Side-chain swaps in a minibinder against a bacterial nucleotidyltransferase domain protein

The target, a bacterial polymerase beta nucleotidyltransferase domain-containing protein: MTKPIHEIQQAYPADVARNLARAVAILKAGGCQEVYLFGSTATGTRHVGSDLDFAVRGCPPHAFFQLLGQLLSELEHPVDLVDLDLSSPFVEALLSSEELVYLG

The starting minibinder, 75 residues long: MILEQYKIVDGKRYLVRGELEKMSDEFIEITLRAIRRGVVVYTPITFAFIHPGVEEDAKGLFQVFVDNAKNMVNM

Folding the sequences together gives this model.
């Protein structure tokens, strides 16, 4: 279930909130089941020029690179995208860190 | 596989480089770099499941990175 847009707008600066909402819309429309935020924006340590770091569950494997490309072209910030369904040391560390913030 | 293309952003020439590496039978890594005068100014790295057409998808992603380099090197 997607977080209401007004909750995102209340928790983040206006330009960040706009980009988070756009990213969720893109990723959900592309078939991702769950969308999360992590990194400096999620932890409140964001500064100018920081990447927006997204993580997803349930993303169709053949859509992942296309969705990342769409984020890079449509968002106003540099973007990272992580597939939580991958079994990698980075994903394991991210899941254990409890820094993921659910967006939808 | 290695992809390279030059891109001019606001009068500055960048080498944009993409490297694909199979990490296992299931996963591929793509490393994207924007390089100016031998210095990497931006380098996203990501992983994806291998699937039919993943190489074509990676080439598409590389081209999007090139086309949007202004947003990454001017931050």
């Amino acid at each position: 279930m997607t977080k209401p847009i007004h909750e995102i707008q209340q928790a983040y600066p206006a330009d960040v909130a706009r980009n988070l909402a756009r990213a969720v819309a893109i990723l959900k429309a592309g078939g991702c089941q769950e969308v999360y935020l992590f990194g400096s924006t999620a932890t409140g340590t964001r500064h100018v020029g920081s990447d927006l770091d997204f993580a997803v569950r349930g993303c169709p494997p053949h859509a992942f690179f296309q969705l990342l490309g769409q984020l890079l072209s449509e968002l106003e910030h540099p973007v990272d995208l992580v597939d939580l369904d991958l079994s990698s040391p980075f994903v394991e560390a991210l899941l254990s860190s409890e820094e993921l913030v659910y967006l939808g | 596989m290695i992809l390279e293309q030059y891109k001019i952003v606001d009068g500055k020439r960048y080498l944009v480089r993409g490297e694909l590496e199979k990490m296992s039978d299931e996963f591929i890594e793509i490393t994207l770099r924007a390089i100016r005068r031998g210095v990497v100014v931006y380098t996203p790295i990501t992983f994806a499941f291998i699937h039919p057409g993943v190489e074509e998808d990676a080439k598409g992603l590389f081209q999007v990175f090139v086309d949007n380099a202004k947003n990454m090197v001017n931050m």

The site centers on a target helix carrying F64, F65, L68, G69 and L72. Beside it lie a target strand bearing D80 and L81, and target loops with D51, P78 and L86 through S88. The binder meets this surface mainly through strands 3 and 4 and its helix. All structures and binding effects here are inferred by computation, not observed. Target residues are labeled as such; all others belong to the binder.

1. The mutant L61->W, V64->H, N68->E alters the binder helix, where L61 rests on target F65 and L68, V64 on target G69, and N68 on target S73. Predicted affinity falls sharply from the start, and no reliable pose emerges. Larger side chains may not fit between the two helices.

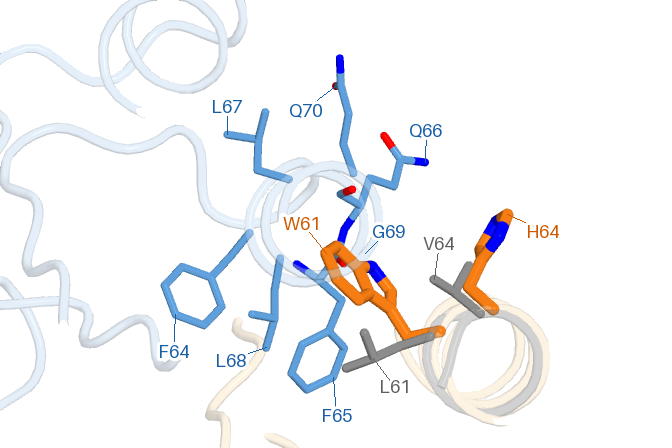
L61->W and V64->H overlaid on the earlier pose near target F65, L68 and G69, with old side chains gray, new ones orange and target residues blue. In every panel, a dashed line is a polar contact in that particular model; the text counts only contacts that most of the models share.

2. F27->Y changes a strand 3 ring lying against target L86 and S87, while H51->F changes a loop residue touching target H62. The pair is predicted to destabilize the complex greatly. With no dependable pose, contacts cannot say which swap is responsible.

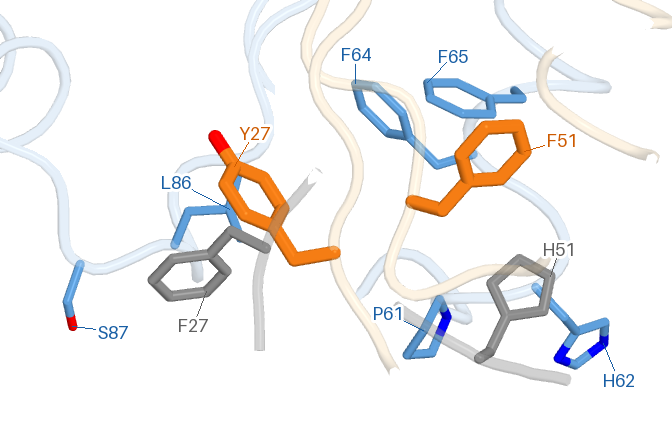
H51->F and F27->Y overlaid on the earlier pose near target H62, L86 and S87.

3. In the helix, L61->I replaces the contact with target F65 and L68, and M72->W the contact with target L72. The result is a large predicted loss. The binder's placement becomes uncertain; since both swaps stay hydrophobic, shape may be the problem.

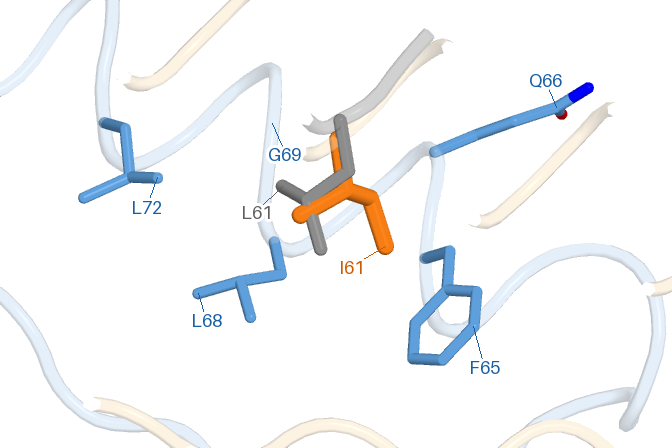
L61->I overlaid on the earlier pose beside target F65 and L68.

4. F27->A, I30->V and V64->S shorten side chains that touch target L86 and S87, target F65, and target G69, respectively. This mutant is expected to be a much weaker binder. It has no trustworthy pose, perhaps because too much nonpolar surface disappears at once.

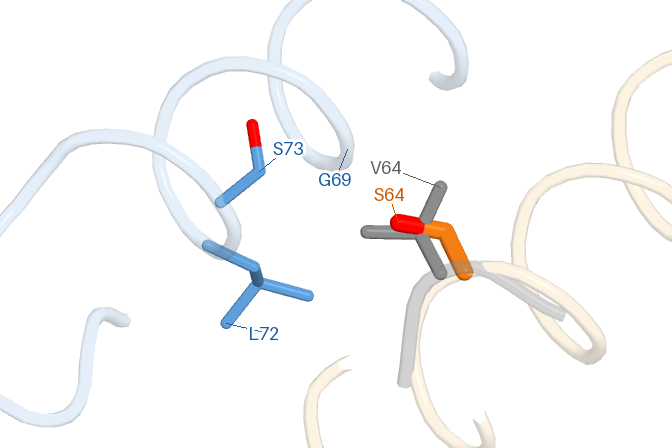
V64->S overlaid on the earlier pose near target G69, L72 and S73.

5. I28->V trims a strand 3 contact with target F65. With it come F47->Q on strand 4, where the ring only grazes target F64 and L86, and N71->K in the helix, where asparagine brushes target L72, L75 and P78. Predicted affinity rises sharply, making this the best design so far. V28 still touches target F65, Q47 hydrogen-bonds to target S88, and K71 bonds to the backbone of target L72, S73 and L75. Lysine suits the exposed carbonyls at a helix end. The new bonds plausibly outweigh the loss of T46's bond to target L81, though no swap is tested alone.

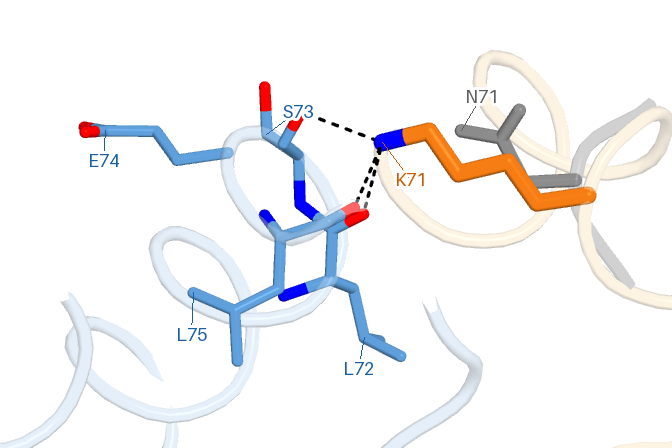
N71->K beside target L72, S73, E74 and L75.

6. Q47->F removes the hydrogen bond to target S88, while D57->L and V64->N change helix residues against target F65 and G69, respectively. A large predicted loss follows. No pose is reliable, so the missing bond is only one possible cause.

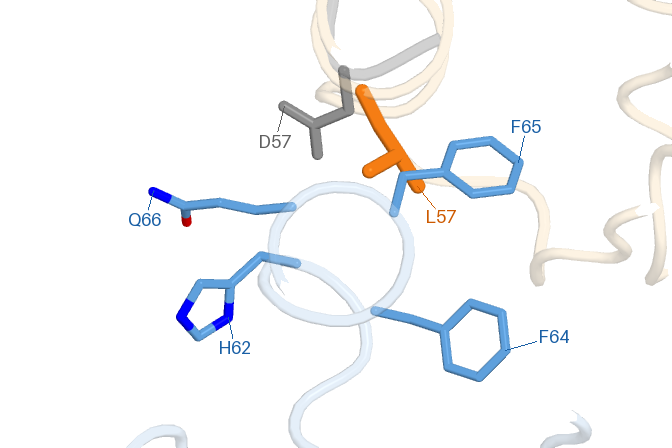
D57->L overlaid on the earlier pose near target H62, F65 and Q66.

7. V39->E alters a strand 4 position without a steady target contact, Y42->F removes a hydroxyl bonded to target D51, and V64->I enlarges the residue over target G69. The mutant is expected to be a weaker binder. E39 remains out of contact, I64 still meets target G69, and F42 only skims target D51 and P78. The lost hydrogen bond is a likely explanation.

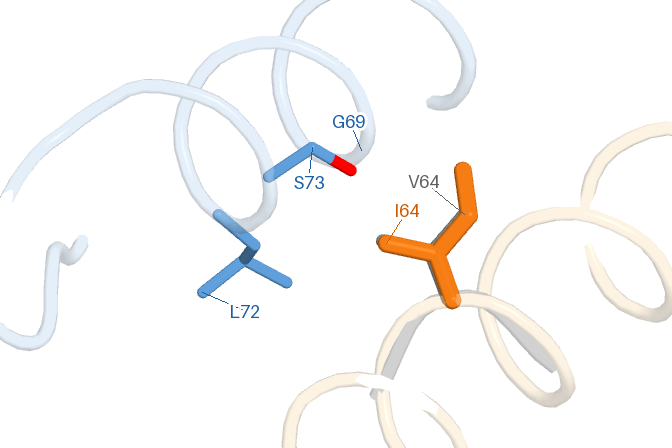
V64->I facing target G69, L72 and S73.

8. F27->Y adds a hydroxyl to the ring against target L86 and S88, and P44->L replaces a strand 4 proline that hardly reaches target D80. Together they are predicted to stabilize the complex, and both join the best design so far. Y27 keeps the same partners, L44 nestles against target L72 and D80, and T46 regains its bond to the backbone of target L81. Leucine offers more reach and suits a strand better than proline, which may explain the gain, although Y27 could contribute.

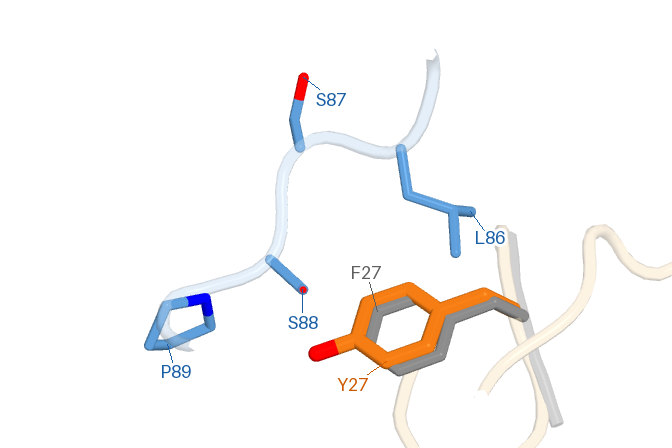
F27->Y beside target L86, S87, S88 and P89.

9. A48->M lengthens a small strand 4 residue against target F64 and F65, and K71->H replaces the lysine bonded to the backbone of target L72, S73 and L75. Predicted affinity falls. M48 additionally reaches target H62, but V28 and V54 leave target F65, and H71 makes only glancing contacts. Histidine is probably too short to reproduce lysine's bonds.

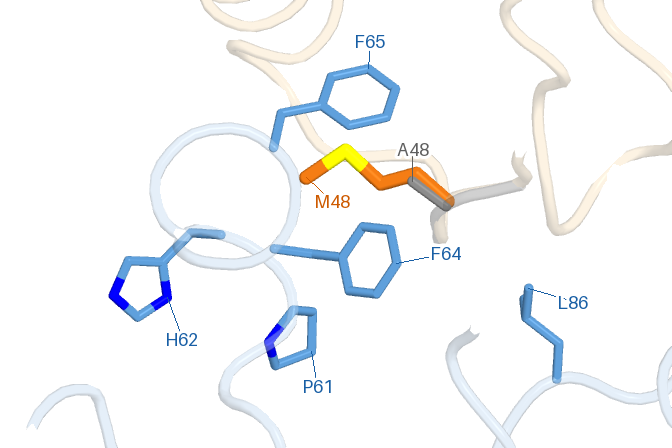
A48->M near target H62, F64 and F65.

10. Y27->H changes the ring on target L86 and S88, while T46->W and K71->Y replace residues bonded to the target backbone, at target L81 and the helix end. The predicted loss is large. H27 retains only target L86, W46 touches target L68 and bonds to target D80, and Y71 leans on target L72 and P78. These contacts apparently cannot replace the original hydrogen bonds, including the one Y42 loses with target D51.

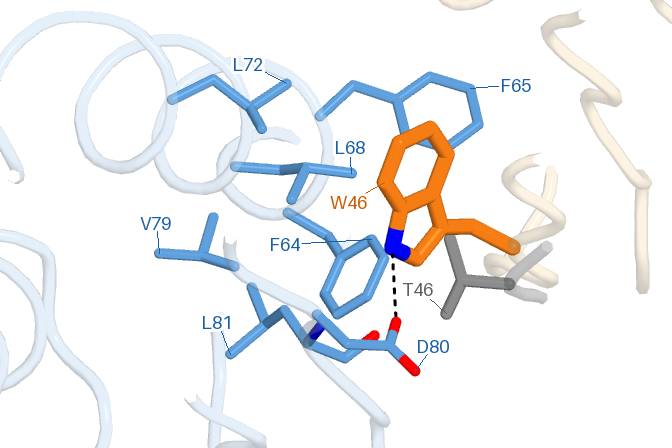
T46->W among target L68, D80 and L81.

11. L44->R replaces the leucine on target L72 and D80, A48->W the alanine on target F64 and F65, and M75->Y the terminal residue grazing target G49. This mutant is expected to bind far more weakly. R44 forms salt bridges with target D51 and D80, W48 keeps alanine's partners, and Y75 meets target G49 and P78. However, position 44 leaves target L72, and L20 and V28 leave target F65. Exposed salt bridges may repay little of that hydrophobic packing.

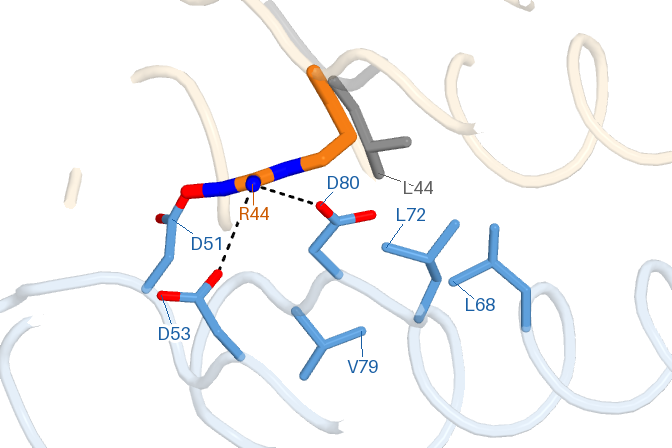
L44->R near target D51, L72 and D80.

12. Y42->E replaces a tyrosine that bonds to target D51 and touches target P78; L61->S shrinks the leucine on target F65 and L68. The swaps are predicted to destabilize the complex. E42 puts a negative charge near target D51, while S61 trades packing for a bond to the backbone of target F65. Repulsion and poorer burial could both contribute.

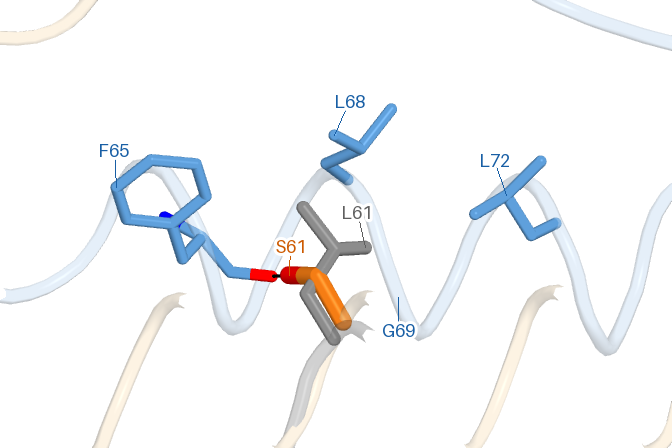
L61->S beside target F65, L68 and G69.

13. D57->N, L61->Q and F65->I all sit in the binder helix. D57 touches target F65, L61 touches target F65 and L68, and the binder's own F65 just reaches target L72. The outcome is a predicted loss. N57 and Q61 add bonds to the backbone of target H62 and G69, respectively, and I65 remains marginal. L20 and V28 lose target F65, suggesting that extra polar bonds do not compensate for a less enclosed ring.

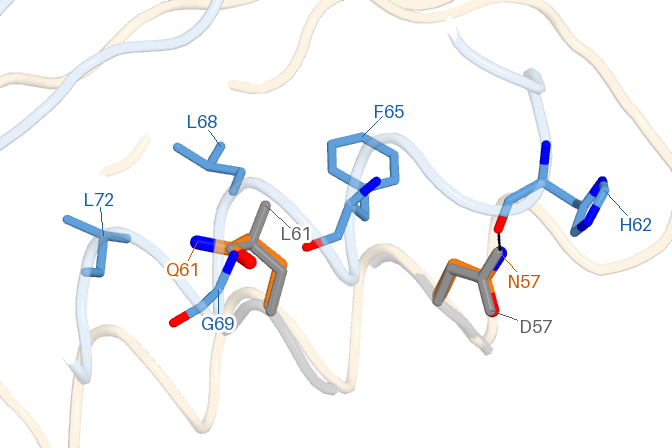
L61->Q and D57->N near target H62, F65 and G69.

14. T46->R replaces the threonine bonded to the backbone of target L81, and A58->I enlarges a helix residue against target F65. Predicted affinity drops steeply. R46 forms a salt bridge with target D80 and touches target F64, L81 and V82, while I58 stays on target F65. Yet L20, Y27 and L44 each lose a partner, so the added bulk may disturb the surrounding fit.

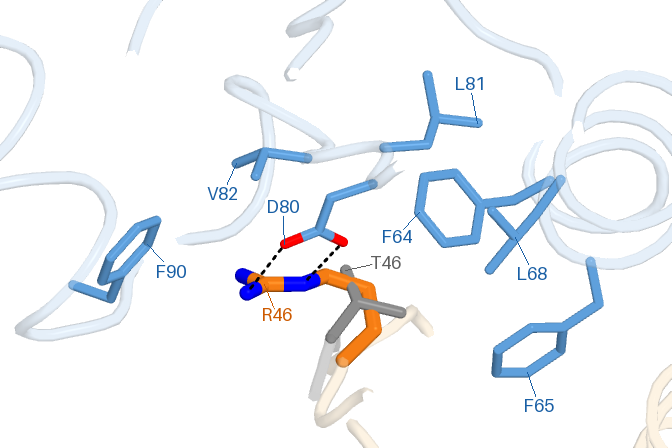
T46->R among target F64, D80, L81 and V82.

15. L44->F changes the contact with target L72 and D80, F49->N removes a strand 4 ring spanning target P61, D83, D85 and L86, and K71->T shortens the lysine at the target helix end. A much weaker binder is expected. F44 meets target L68 and D80, N49 keeps only target L86, and T71 has no steady partner. Losing contacts on both flanks of the site probably explains the result.

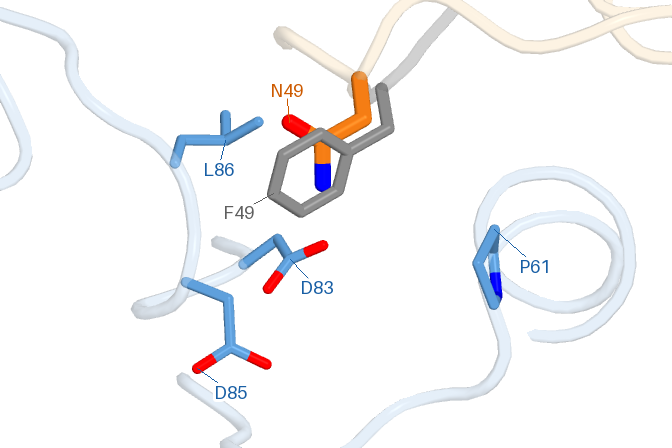
F49->N near target P61, D83, D85 and L86.

16. I45->H alters a strand 4 residue brushing target D80, T46->M removes the bond to target L81, and A58->Y replaces the alanine on target F65. The combination is predicted to destabilize the complex severely. The binder shifts: H45 lacks steady contact, M46 lies on target L68 and L72, and Y58 scarcely reaches target F65. Tyrosine may be too large for alanine's space.

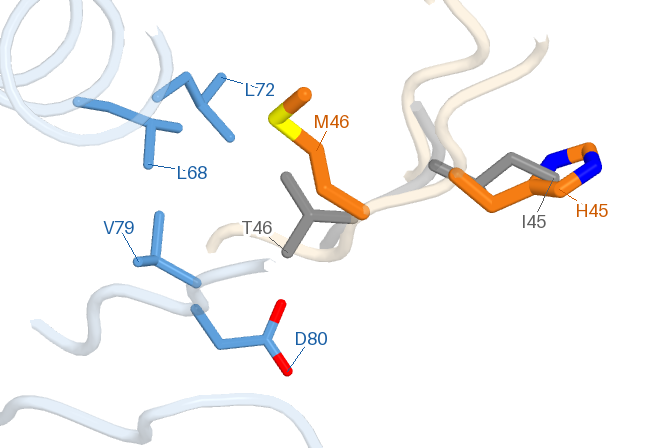
T46->M and I45->H near target L68, L72 and D80, with the old binder overlaid on the new pose.

17. Y27->F removes the hydroxyl from the ring on target L86 and S88, and A48->F enlarges the residue on target F64 and F65. Predicted affinity falls a long way. In a shifted pose, F27 loses steady contact and F48 meets target F64 and L68. Because F27 fits in earlier designs, crowding at position 48 seems the likelier cause.

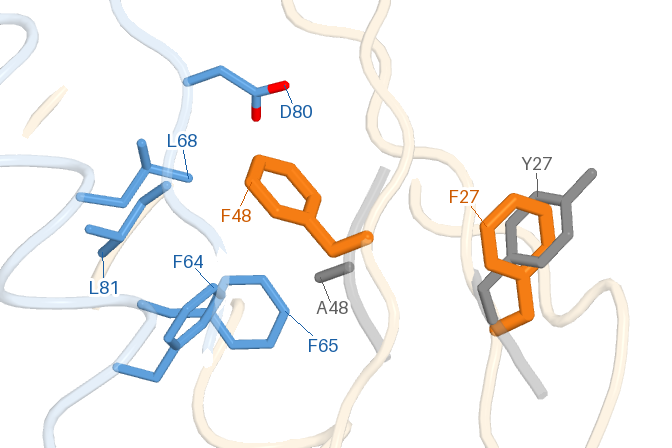
A48->F and Y27->F with target F64, F65 and L68, the old binder overlaid on the new pose.

18. I30->Q makes a strand 3 contact with target F65 polar, and K71->R changes the group bonded to the target helix end. The mutant shows a large predicted loss, with no credible pose. Burying an amide may be costly, or arginine may not match lysine's geometry.

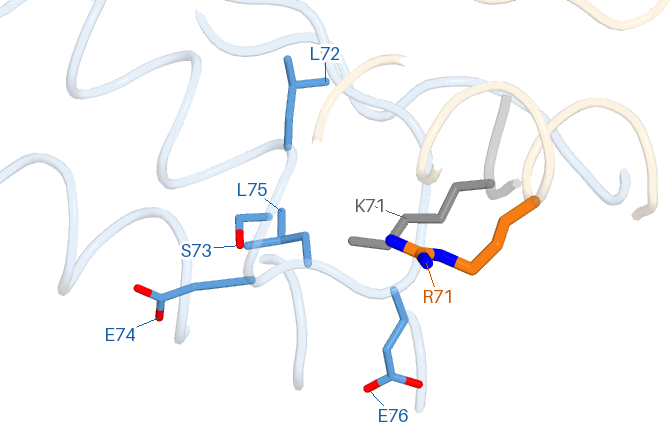
K71->R overlaid on the earlier pose near target L72, S73 and L75.

19. Y27->H shrinks the ring against target L86 and S88, while A48->M extends the residue against target F64 and F65. A weaker binder is expected. M48 keeps both partners, but H27 and Q47 lose target S88, and V28 loses target F65. As in mutant 9, methionine may push neighboring residues away from the target.

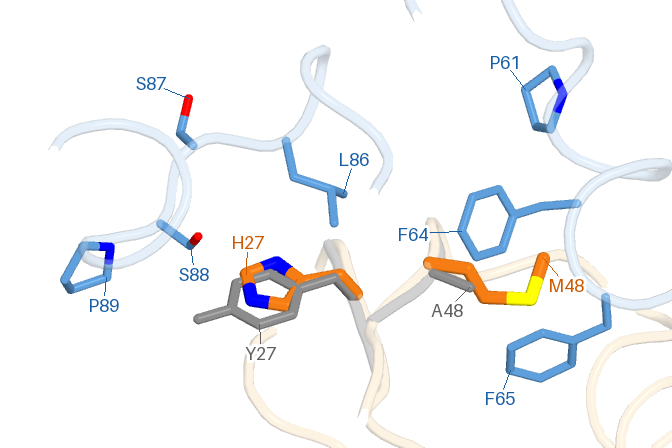
A48->M and Y27->H near target F64, F65, L86 and S88.

The best design overall is mutant 8, which carries I28->V, F47->Q, N71->K, F27->Y and P44->L. It has a confidently modelled interface and is predicted to bind far more strongly than the start.

Its sequence: MILEQYKIVDGKRYLVRGELEKMSDEYVEITLRAIRRGVVVYTLITQAFIHPGVEEDAKGLFQVFVDNAKKMVNM

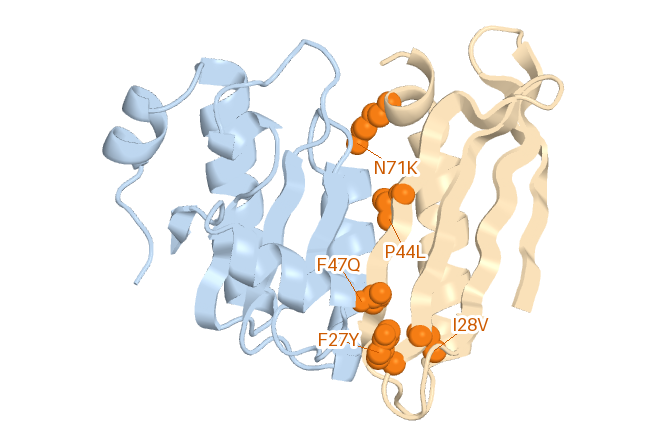
The whole final complex, with the target pale blue, the binder pale orange and side chains that differ from the start as orange spheres.

The predictions favor a close, mostly nonpolar enclosure around target F65, built from binder L20, V28, I30, A48, V54, D57, A58 and L61. Positions 48 and 58 fare best as alanine, with valine at 64 over target G69. Aromatic rings at 27 and 49 cover the region around target L86, while L44 and M72 supply aliphatic contacts to target L72.

Around this core, the predictions favor well-placed hydrogen bonds: Y42 to target D51, T46 to the backbone of target L81, Q47 to target S88, and K71 to the target helix end. They disfavor bulk at 46, 48 and 58, polar replacements at 30, 49 and 61, negative charge beside target D51, and salt bridges gained at the expense of packing. Because every mutant combines swaps, these preferences for individual positions remain inferences.